# Shaping an antibody interface on a DUF7716 domain-containing protein

An exposed valine sits on a helix of the target, a DUF7716 domain-containing protein, where all three heavy-chain loops of the starting antibody Fv met it. Other aliphatic side chains surround it, bordered by charged residues and a short strand.

Target sequence: MKTIKGFDGLLVIYKELEDAMGFFVDPDFKNEINCINDATYYLSETRDEDFDMEEMEDEYKTWLDYQTFRAIIDNKLEHHPNATRDELLEAVVYYLEEDDFLD

Starting Fv: VH: EVQLVQSGAEVKKPGSSVKVSCKASGYTFSNSSISWVRQAPGQGLEWMGEIVLVFETPYYAQKFQGRVTITADESTSTAYMELSSLRSEDTAVYYCAREPLLEEEDSLYWGQGTLVTVSS VL: NFMLTQPHSVSESPGKTVTISCTRSSGDISRHYSQWYQQRPGSAPTTVIYRHTERQSGVPDRFSGSIDSSSNSASLTISGLKTEDEADYYCQSYDSSEKIAVFGGGTKLTVL

Predicted starting complex, target first:
Amino acid sequence: MKTIKGFDGLLVIYKELEDAMGFFVDPDFKNEINCINDATYYLSETRDEDFDMEEMEDEYKTWLDYQTFRAIIDNKLEHHPNATRDELLEAVVYYLEEDDFLD
Amino acid sequence: EVQLVQSGAEVKKPGSSVKVSCKASGYTFSNSSISWVRQAPGQGLEWMGEIVLVFETPYYAQKFQGRVTITADESTSTAYMELSSLRSEDTAVYYCAREPLLEEEDSLYWGQGTLVTVSS
Amino acid sequence: NFMLTQPHSVSESPGKTVTISCTRSSGDISRHYSQWYQQRPGSAPTTVIYRHTERQSGVPDRFSGSIDSSSNSASLTISGLKTEDEADYYCQSYDSSEKIAVFGGGTKLTVL
């Protein structure tokens, strides 16, 4: 399991890891831009970790799976290779609101 | 091993600017932030700001907003802090420090410090 | 913004235990990691404790960190005090929403 500081930490994970299971957040987390920007994220790296974290509902709330997060960033960078950090954040917020990619 | 090596001591006149460098090695430069902290003679540590390296995004303490500029050059793994409109009260040792964005075994590592003396 | 309050100084004899407190003025201390730094005279600070309780590599196990949510404080405890522990100690934490860090005022530890 990795613990990650804010959206900037998620972008470090995107650059360093090609595969993992899913992201979790604190139970009081909300899918709003300020919370997404500053939240603590927890990454399950193995199937056993993912299962254990899913069972700890008092400590972990499921967020995005890793491949979904990666697909959102990949799609934005495919369409705009020079996308800024804030444009990547916007793409994640859009997906959470619209269940679709922002090009 | 993680190392942060800072530029040498400087003597400056009031009203001028100083730019201190901090060269990092021993880790992936983009997976953390570089903070700048100063210490006036006989005083405590004072946080000035940081740069988050993955997209070179700076953040500043309100006290220094408008006078401090923090930048980085990923190709040389070097962060910079520039302080303008210098006053005698800016005489201090300036430290860079690495702050992790991931909570693995990472911890804060400090540069050796750079003495900046502001005098007429 | 918030403040971190430390005692100005503490002293204790070699072999004894000392605890240095660090009280956070606002925001829940358990949601914002705390760090502890040691600074000997004429030297740069070095990390002793990070993430509330984790010991930096090479730091003796007689150094420990803890937090107390009820008092909204962090503590650095040093057991088996040695004269080499005489230094200034700073706590530090974050305001994650404003993306800033704050240091405590520092505590001078004297080992008599």
């Amino acid at each position: 399991m990795k613990t990650i500081k804010g959206f900037d930490g998620l972008l470090v994970i995107y650059k360093e890891l090609e595969d993992a299971m899913g992201f979790f957040v604190d139970p009081d987390f909300k899918n709003e831009i300020n919370c997404i920007n500053d939240a603590t994220y927890y990454l399950s790296e193995t199937r056993d970790e993912d299962f254990d974290m899913e069972e700890m509902e008092d400590e972990y709330k499921t967020w995005l799976d890793y491949q979904t997060f990666r697909a959102i960033i990949d799609n934005k960078l495919e369409h705009h290779p020079n996308a800024t950090r804030d444009e990547l954040l916007e793409a994640v917020v859009y997906y959470l609101e619209e269940d679709d990619f922002l090009d | 091993e993680v190392q942060l090596v800072q530029s040498g001591a400087e003597v400056k006149k009031p009203g001028s600017s100083v730019k201190v460098s901090c060269k990092a090695s021993g880790y992936t430069f983009s997976n953390s932030s570089i903070s700048w902290v100063r210490q006036a003679p006989g005083q405590g540590l004072e946080w000035m700001g940081e740069i988050v390296l993955v997209f070179e995004t700076p953040y500043y303490a309100q006290k220094f907003q408008g006078r401090v500029t923090i930048t980085a050059d990923e190709s040389t793994s070097t962060a910079y802090m520039e302080l303008s409109s210098l006053r005698s009260e800016d005489t201090a040792v300036y430290y860079c420090a690495r702050e992790p964005l991931l909570e693995e075994e990472d911890s804060l590592y400090w540069g050796q410090g750079t003495l900046v003396t502001v005098s007429s | 913004n918030f403040m971190l309050t430390q005692p100005h100084s503490v002293s204790e004899s070699p072999g004894k235990t000392v605890t240095i407190s660090c009280t956070r003025s606002s925001g829940d201390i358990s949601r914002h990691y705390s760090q502890w730094y040691q600074q000997r005279p004429g030297s740069a600070p070095t990390t002793v404790i990070y993430r509330h309780t984790e010991r930096q590599s090479g730091v003796p196990d007689r150094f420990s960190g803890s937090i107390d949510s009820s008092s909204n404080s962090a503590s650095l405890t040093i057991s088996g005090l040695k004269t080499e522990d005489e230094a200034d100690y700073y706590c530090q934490s974050y305001d994650s929403s404003e993306k800033i860090a704050v240091f405590g005022g520092g505590t001078k530890l004297t080992v008599l």

Residues are numbered sequentially along each chain, not by an antibody scheme. Binder residues carry the label VH or VL, and unlabelled residues belong to the target. All structures and all shifts in binding described here were computed, and none was checked by experiment. Each step applied one or more replacements to the parent sequence, the best design at that point, and was compared with it.

## CDR-H2 and the target helix

Step 1 introduced VH V54I at a CDR-H2 valine that lay against Leu11, Val12 and Lys15. The variant ranked about level with the parent sequence, which was retained. Isoleucine still met Val12 and Lys15 but no longer Leu11, so its extra carbon apparently offered no net benefit.

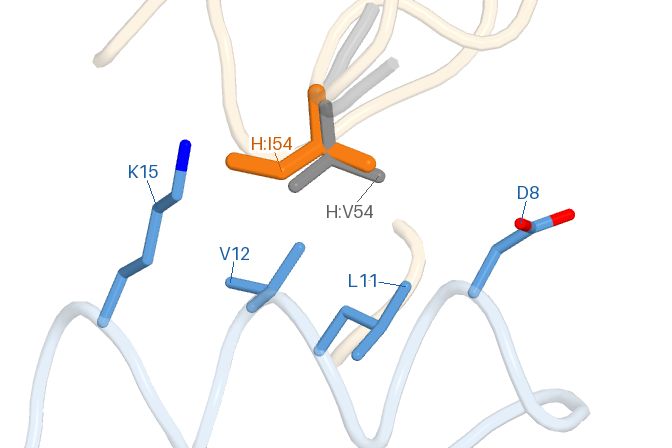
VH V54I with target Asp8, Leu11, Val12 and Lys15, showing the old side chain in gray, the new one in orange and target residues in blue. The close-ups each come from a single predicted structure, whose polar contacts are dashed; only those that persist from model to model count as bonds in the text.

Step 2 combined VH V54I + L102S + E104G. In CDR-H3, VH Leu102 had rested on Ile4, Val12 and Ile13, whereas VH Glu104 had no consistent partner. Predicted affinity decreased sharply, and the complex could not be modelled reliably. Since VH V54I alone had been neutral, a small polar serine facing the hydrophobic patch was a plausible cause, although glycine may also have loosened the loop.

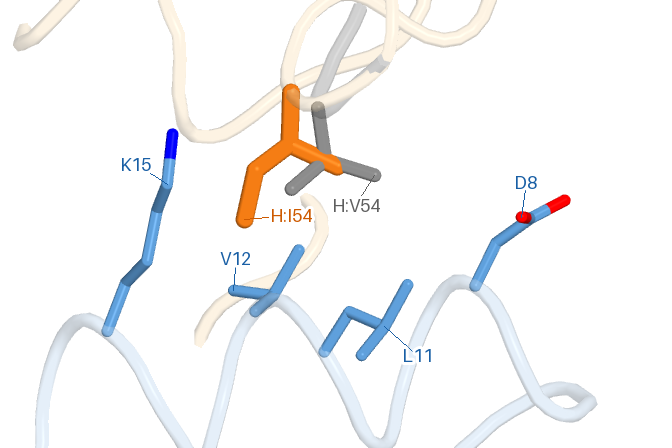
VH V54I, with the variant superimposed on the parent pose, beside target Asp8, Leu11, Val12 and Lys15.

In step 3, VH V52L enlarged a side chain that leaned on Asp8. Predicted affinity was essentially unchanged, and the replacement was not kept. Leucine preserved the contact, while VH Glu50 came close to the similarly charged Asp8. The position seemed to tolerate extra aliphatic bulk without profiting from it.

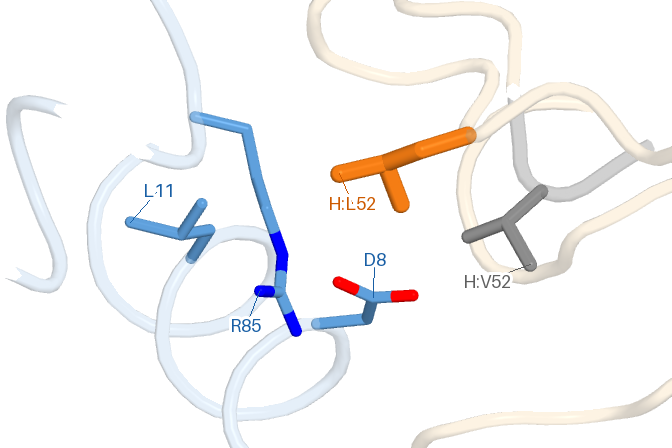
VH V52L beside target Asp8, Leu11 and Arg85.

Step 4 made VH V54A + VH Y59T + VL R31P. The valine had covered Leu11, Val12 and Lys15, the tyrosine had grazed Asp8 and Arg85, and the CDR-L1 arginine had just reached Asp28. This variant ranked worse, and no dependable binding geometry emerged. Alanine may have left the helix poorly covered, but its effect could not be separated from those of the other replacements.

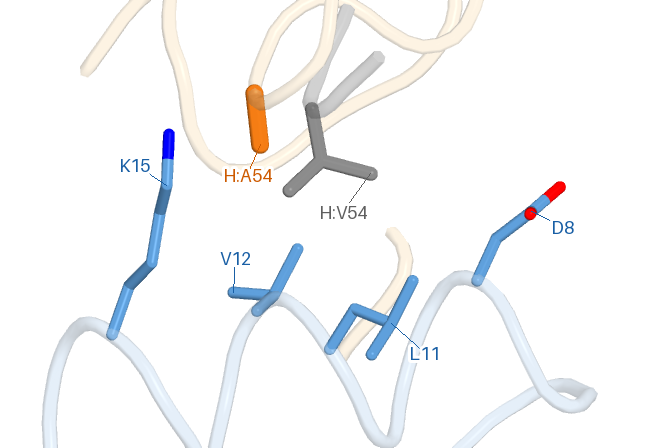
VH V54A with target Asp8, Leu11, Val12 and Lys15.

## CDR-H3 between strand and helix

Step 5, VH L102I, changed the branching of the side chain resting on Ile4, Val12 and Ile13. The variant was predicted to bind better and became the parent sequence. Isoleucine kept those partners and added Lys2 and Gly9, although VL Lys99 lost its salt bridge to Asp8. A closer fit between strand and helix probably outweighed that loss.

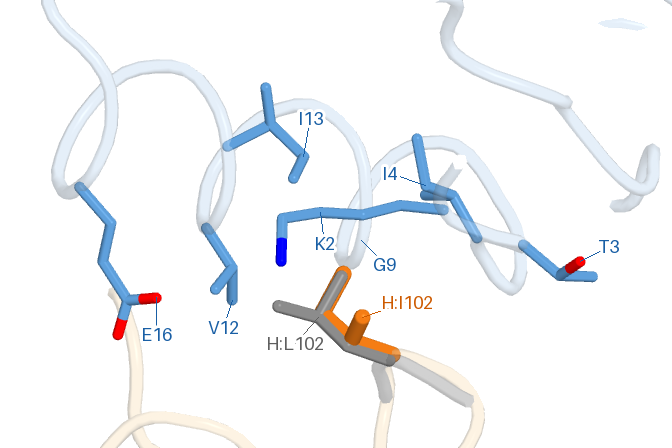
VH L102I among target Lys2, Ile4, Gly9, Val12 and Ile13.

Step 6 applied VH F55Y + I102L + S107R. The phenylalanine had contacted Leu11 and Leu88, the isoleucine occupied the patch just described, and the serine had no lasting contact. The ranking hardly moved, so the parent sequence stood. Tyrosine additionally reached Lys15 and Arg85, leucine gave up Lys2 and Gly9, and arginine found no partner. A gain in one loop may have offset a loss in the other.

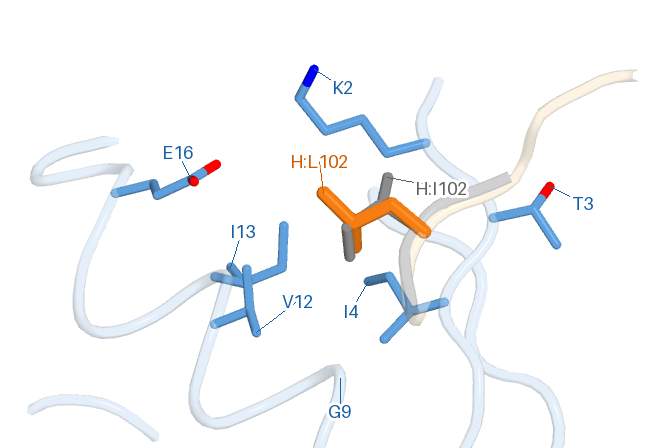
VH I102L among target Lys2, Ile4, Gly9, Val12 and Ile13.

In step 7, VH I102P replaced the isoleucine spanning Lys2, Ile4, Gly9, Val12 and Ile13. The result ranked far worse and could not be placed on the target with confidence. Proline has less reach than leucine or isoleucine, and its ring may also have distorted the neighbouring backbone, where VH Leu101 and VH Glu103 had hydrogen-bonded to the target strand.

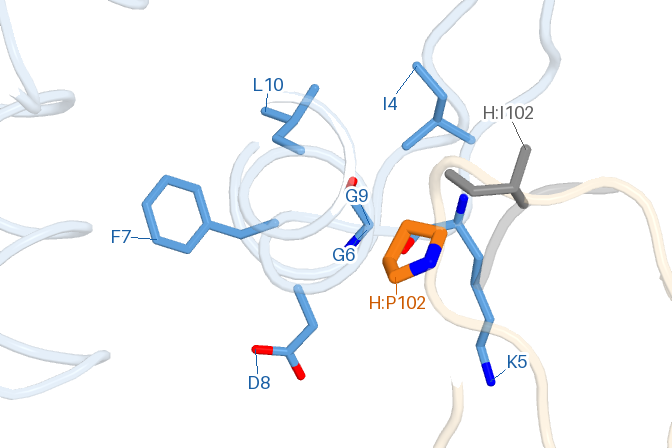
VH I102P, with the variant superimposed on the parent pose, near target Ile4, Lys5, Asp8 and Gly9.

Step 8 tested VH E99L, at a glutamate that lay alongside Lys5 and formed a salt bridge with it. A large decrease in predicted affinity followed. Leucine made no stable target contact, and a new hydrogen bond from VH Ser30 to Glu16 did not compensate. As a single replacement, this pointed to the charge pair with Lys5 as an important anchor.

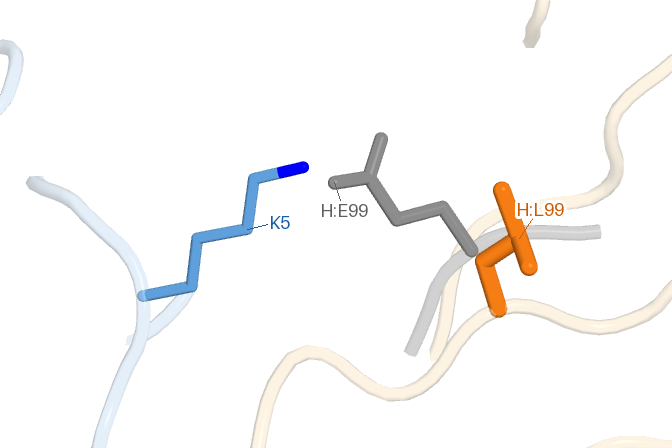
VH E99L beside target Lys5.

## The surface around Asp8 and Arg85 and the light-chain edge

Step 9 joined VH F55P + VH E103D + VL H32Y. The phenylalanine had sat against Leu11 and Leu88, the glutamate had engaged Thr3 through backbone and side chain, and the histidine had brushed Asp38. Predicted affinity increased, and all three replacements were carried forward.

Proline now lay against Arg85, as did VH Thr57, and VH Glu74 formed a salt bridge with Lys15. Aspartate kept the backbone bond to Thr3, while tyrosine remained marginal at Asp38. Contacts were lost between VH Leu101 and Val12 and between VH Ile102 and Lys2, along with a backbone hydrogen bond from VH Val54 to Lys15. CDR-H2 may have settled favorably toward Arg85, but no single replacement could be credited.

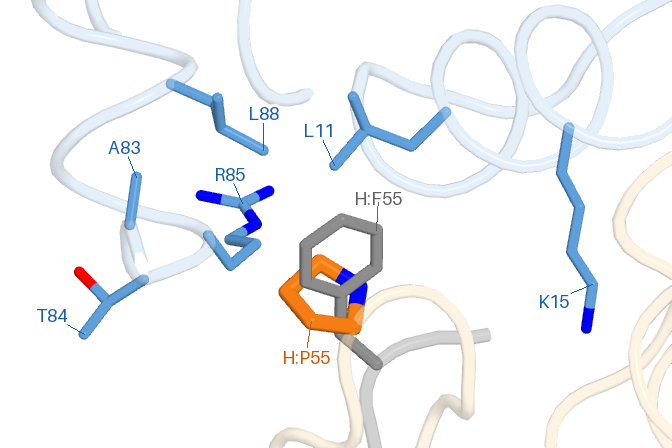
VH F55P with target Leu11, Lys15, Arg85 and Leu88.

Step 10, VH V52N, put an amide in place of the valine touching Asp8. The variant was predicted to bind worse. Asparagine kept the contact and added a hydrogen bond to Asp8, but VH Thr57 parted from Arg85. Given that leucine had been tolerated, the new bond perhaps failed to repay the cost of removing water from a polar side chain.

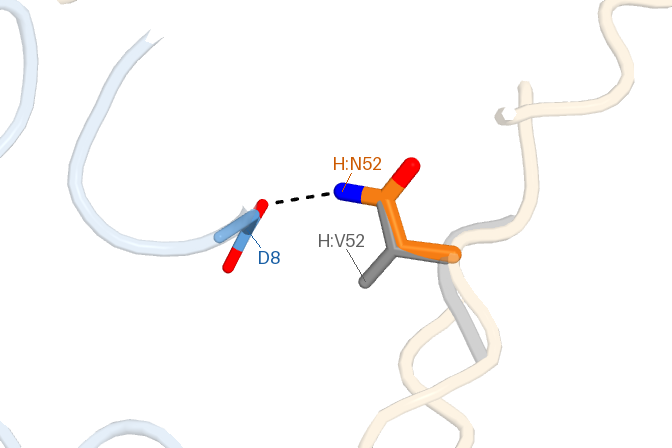
VH V52N beside target Asp8.

Step 11 comprised VH P100E + VH E104D + VL S96Y. The proline had lightly touched Lys5 and the serine Asp38, while the glutamate had no regular partner. The combination ranked worse. Tyrosine settled against Asp38 and aspartate skimmed Lys5, but the new glutamate engaged nothing consistently. These contacts did not explain the decline, though losing proline's rigidity in CDR-H3 might have contributed.

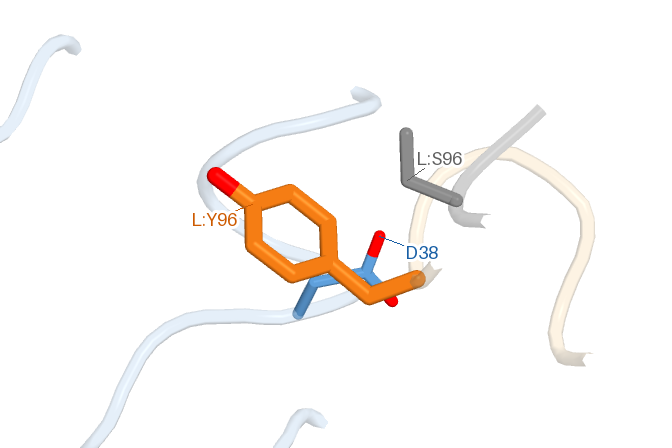
VL S96Y beside target Asp38.

Step 12 brought together VH D103S + VL R31K + VL K99D. The aspartate had shared a backbone hydrogen bond with Thr3, and the arginine had been unengaged. In this parent sequence VL Lys99 again paired with Asp8, close to Arg85. Predicted affinity fell steeply. Serine retained the backbone bond and VL Lys31 stayed free, but VL Asp99 lacked the salt bridge and lay near Asp38. VH Thr57 also left Arg85, while VH Ile102 regained Lys2. Charge reversal beside acidic target residues was the likeliest cause, though it was not isolated.

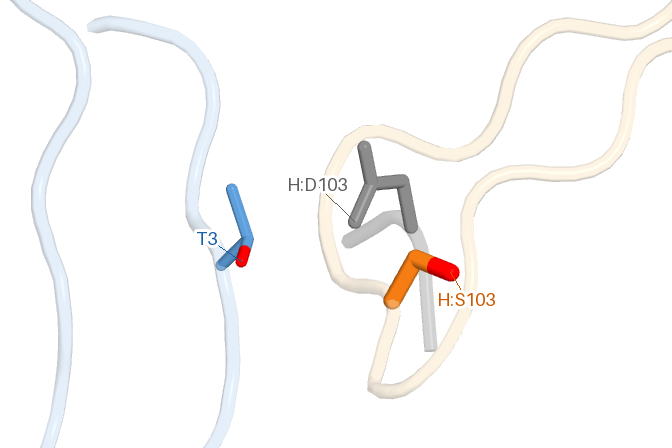
VH D103S beside target Thr3.

## CDR-H1, CDR-L3 and the charged rim

In step 13, VH N31E + VH V52N + VL K99N altered an asparagine resting on Val12, along with the valine and lysine that both met Asp8. The variant ranked far worse. Glutamate still touched Val12 but approached Glu16, VH Asn52 hydrogen-bonded to Asp8, and VL Asn99 only grazed Asn37 and Asp38. Repulsion and the lost salt bridge probably added to the penalty already seen for VH V52N.

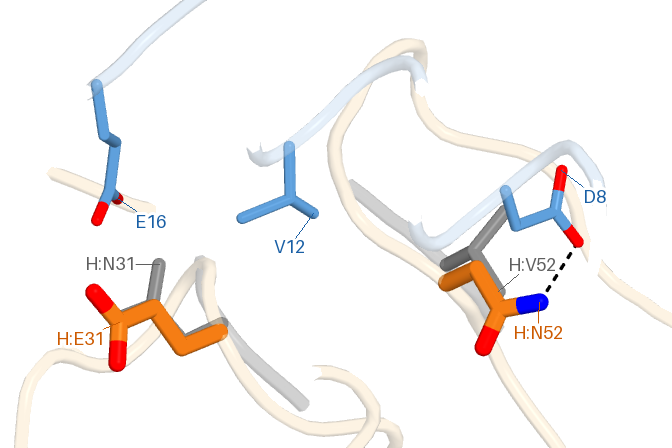
VH N31E + V52N with target Asp8, Val12 and Glu16.

Step 14 made VH S30D, at a serine on the fringe of Val12, Lys15 and Glu16. This design was predicted to bind far worse, and its placement on the target was uncertain. Repulsion by Glu16 was a reasonable inference, since it would also fit the behavior of the acidic neighbour in the preceding step.

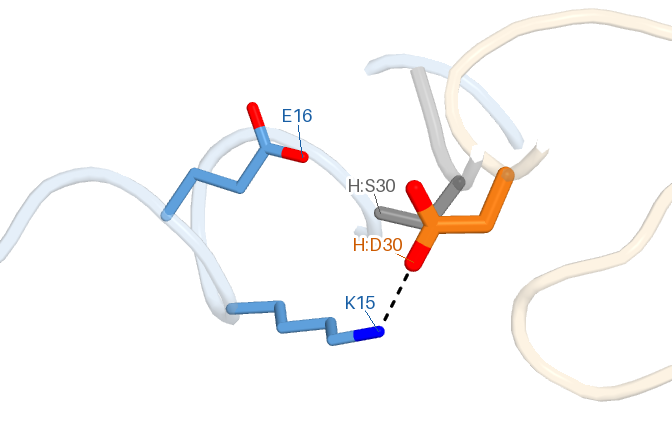
VH S30D near target Lys15 and Glu16.

Step 15 changed the same serine within VH S30Y + Y59I + I102L. VH Tyr59 had been hydrogen-bonded to Arg85, and VH Ile102 had covered Ile4, Gly9, Val12 and Ile13. The variant ranked better and became the parent sequence.

VH Tyr30 stretched across Val12, Lys15 and Glu16, VH Leu102 kept the isoleucine's partners, and VH Ile59 had no persistent contact. VH Asn31 no longer rested on Val12, and the bridge from VH Glu74 to Lys15 disappeared. A broad, uncharged ring covering the helix offered the most evident explanation, although the tyrosine was never tested alone.

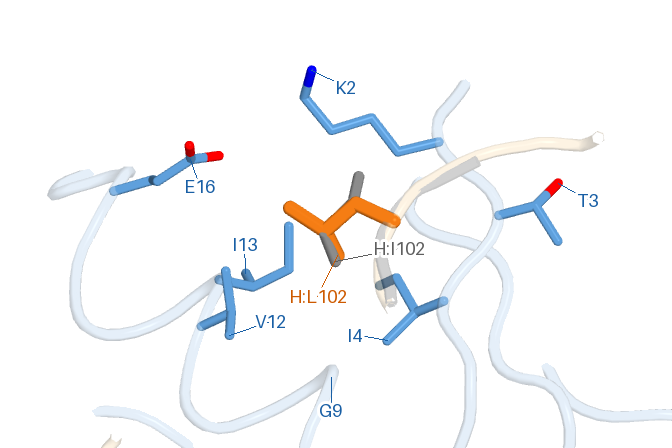
VH I102L among target Ile4, Gly9, Val12, Ile13 and Glu16.

Step 16, VL S97N, concerned a CDR-L3 serine in glancing contact with Asn34. Predicted affinity stayed about the same, and the parent sequence was kept. Asparagine touched Asn34 just as lightly, consistent with a peripheral position, although VH Glu99 lost its close packing against Lys5.

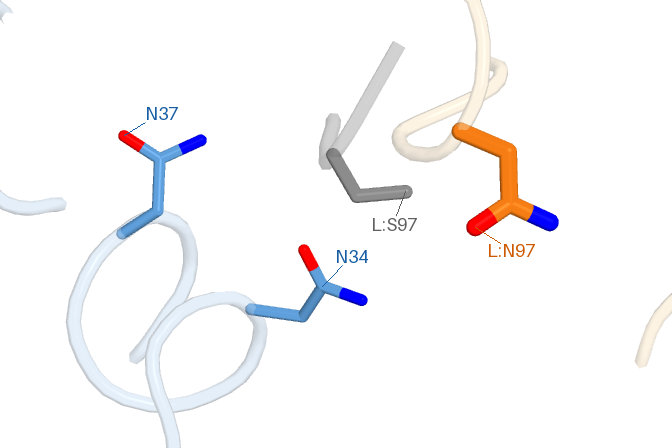
VL S97N near target Asn34 and Asn37.

Step 17 applied VH Y30S + VH P55F + VL K99R. The tyrosine had covered Val12, Lys15 and Glu16, the proline had met Arg85, and the lysine had lain near Arg85, by now without its bridge to Asp8. The ranking was far worse. Serine scarcely reached the helix, phenylalanine returned to Leu11 and Leu88, and arginine pressed against the likewise positive Arg85. Packing was lost between VH Thr57 and Arg85 and between VH Glu99 and Lys5, and VH Glu50 neared Asp8. Reduced coverage and repulsion together probably outweighed a new salt bridge from VH Asp103 to Lys2.

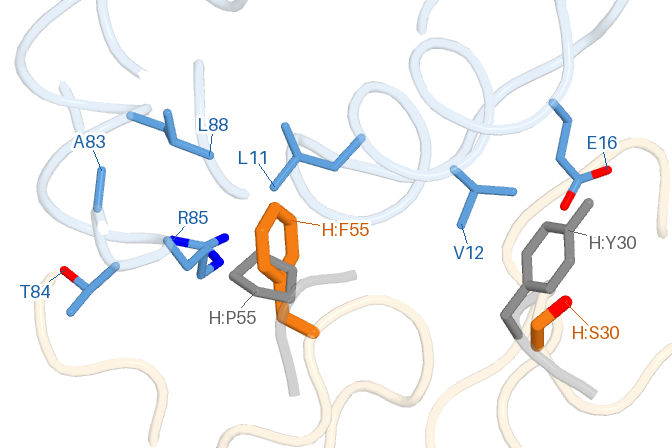
VH Y30S + P55F with target Leu11, Val12, Glu16, Arg85 and Leu88.

Step 18 combined VH Y30R + VL R51L + VL K99L, replacing the tyrosine on the helix, a CDR-L2 arginine that brushed Thr40, and the lysine near Arg85. Predicted affinity decreased. VH Arg30 formed a salt bridge with Glu16 and a hydrogen bond to the Val12 backbone, while neither leucine held a contact. VH Pro55 gained Leu88, but VH Val54 lost Lys15 and VH Glu50 approached Asp8. The polar bonds may have been a poor exchange for aromatic packing, though the VL replacements could also have been responsible.

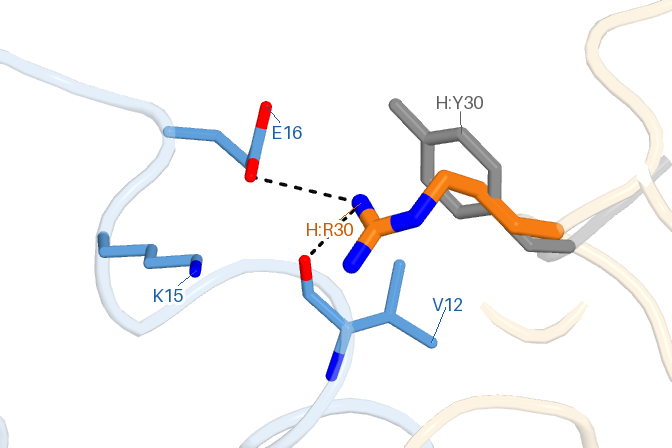
VH Y30R with target Val12, Lys15 and Glu16.

## The interface as a whole

The best design was that of step 15, which differed from the start by VH S30Y + VH F55P + VH Y59I + VH E103D + VL H32Y. It ranked far better than the starting Fv, and its interface was predicted with confidence.

Final Fv: VH: EVQLVQSGAEVKKPGSSVKVSCKASGYTFYNSSISWVRQAPGQGLEWMGEIVLVPETPIYAQKFQGRVTITADESTSTAYMELSSLRSEDTAVYYCAREPLLDEEDSLYWGQGTLVTVSS VL: NFMLTQPHSVSESPGKTVTISCTRSSGDISRYYSQWYQQRPGSAPTTVIYRHTERQSGVPDRFSGSIDSSSNSASLTISGLKTEDEADYYCQSYDSSEKIAVFGGGTKLTVL

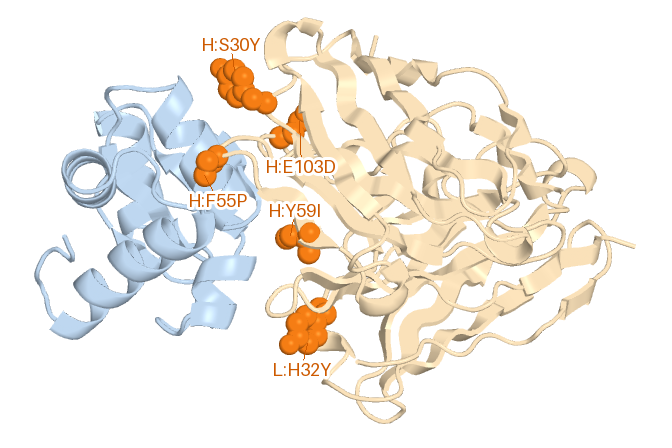
The whole final complex, with the target in pale blue, the binder in pale orange and side chains that differ from the start as orange spheres.

The predictions favored a binder that covered the hydrophobic surface around Val12 while holding the adjacent strand, chiefly through VH. In CDR-H3, this meant leucine or isoleucine at VH position 102, backbone hydrogen bonds from VH positions 101 and 103 to Lys5 and Thr3, and VH Glu99 paired with Lys5. In CDR-H2, aliphatic side chains of at least valine's size suited VH positions 52 and 54. Tyrosine at VH position 30 across the helix and proline at VH position 55 against Arg85 were also favored, although both were assessed only in combinations.

The predictions disfavored proline at VH position 102, loss of the VH Glu99 charge, asparagine at VH position 52 and acidic CDR-H1 residues near Glu16. Combined replacements further cautioned against serine at VH position 102 and against exchanging VL Lys99. An added hydrogen bond or salt bridge did not by itself ensure higher predicted affinity, particularly when existing packing was lost with it.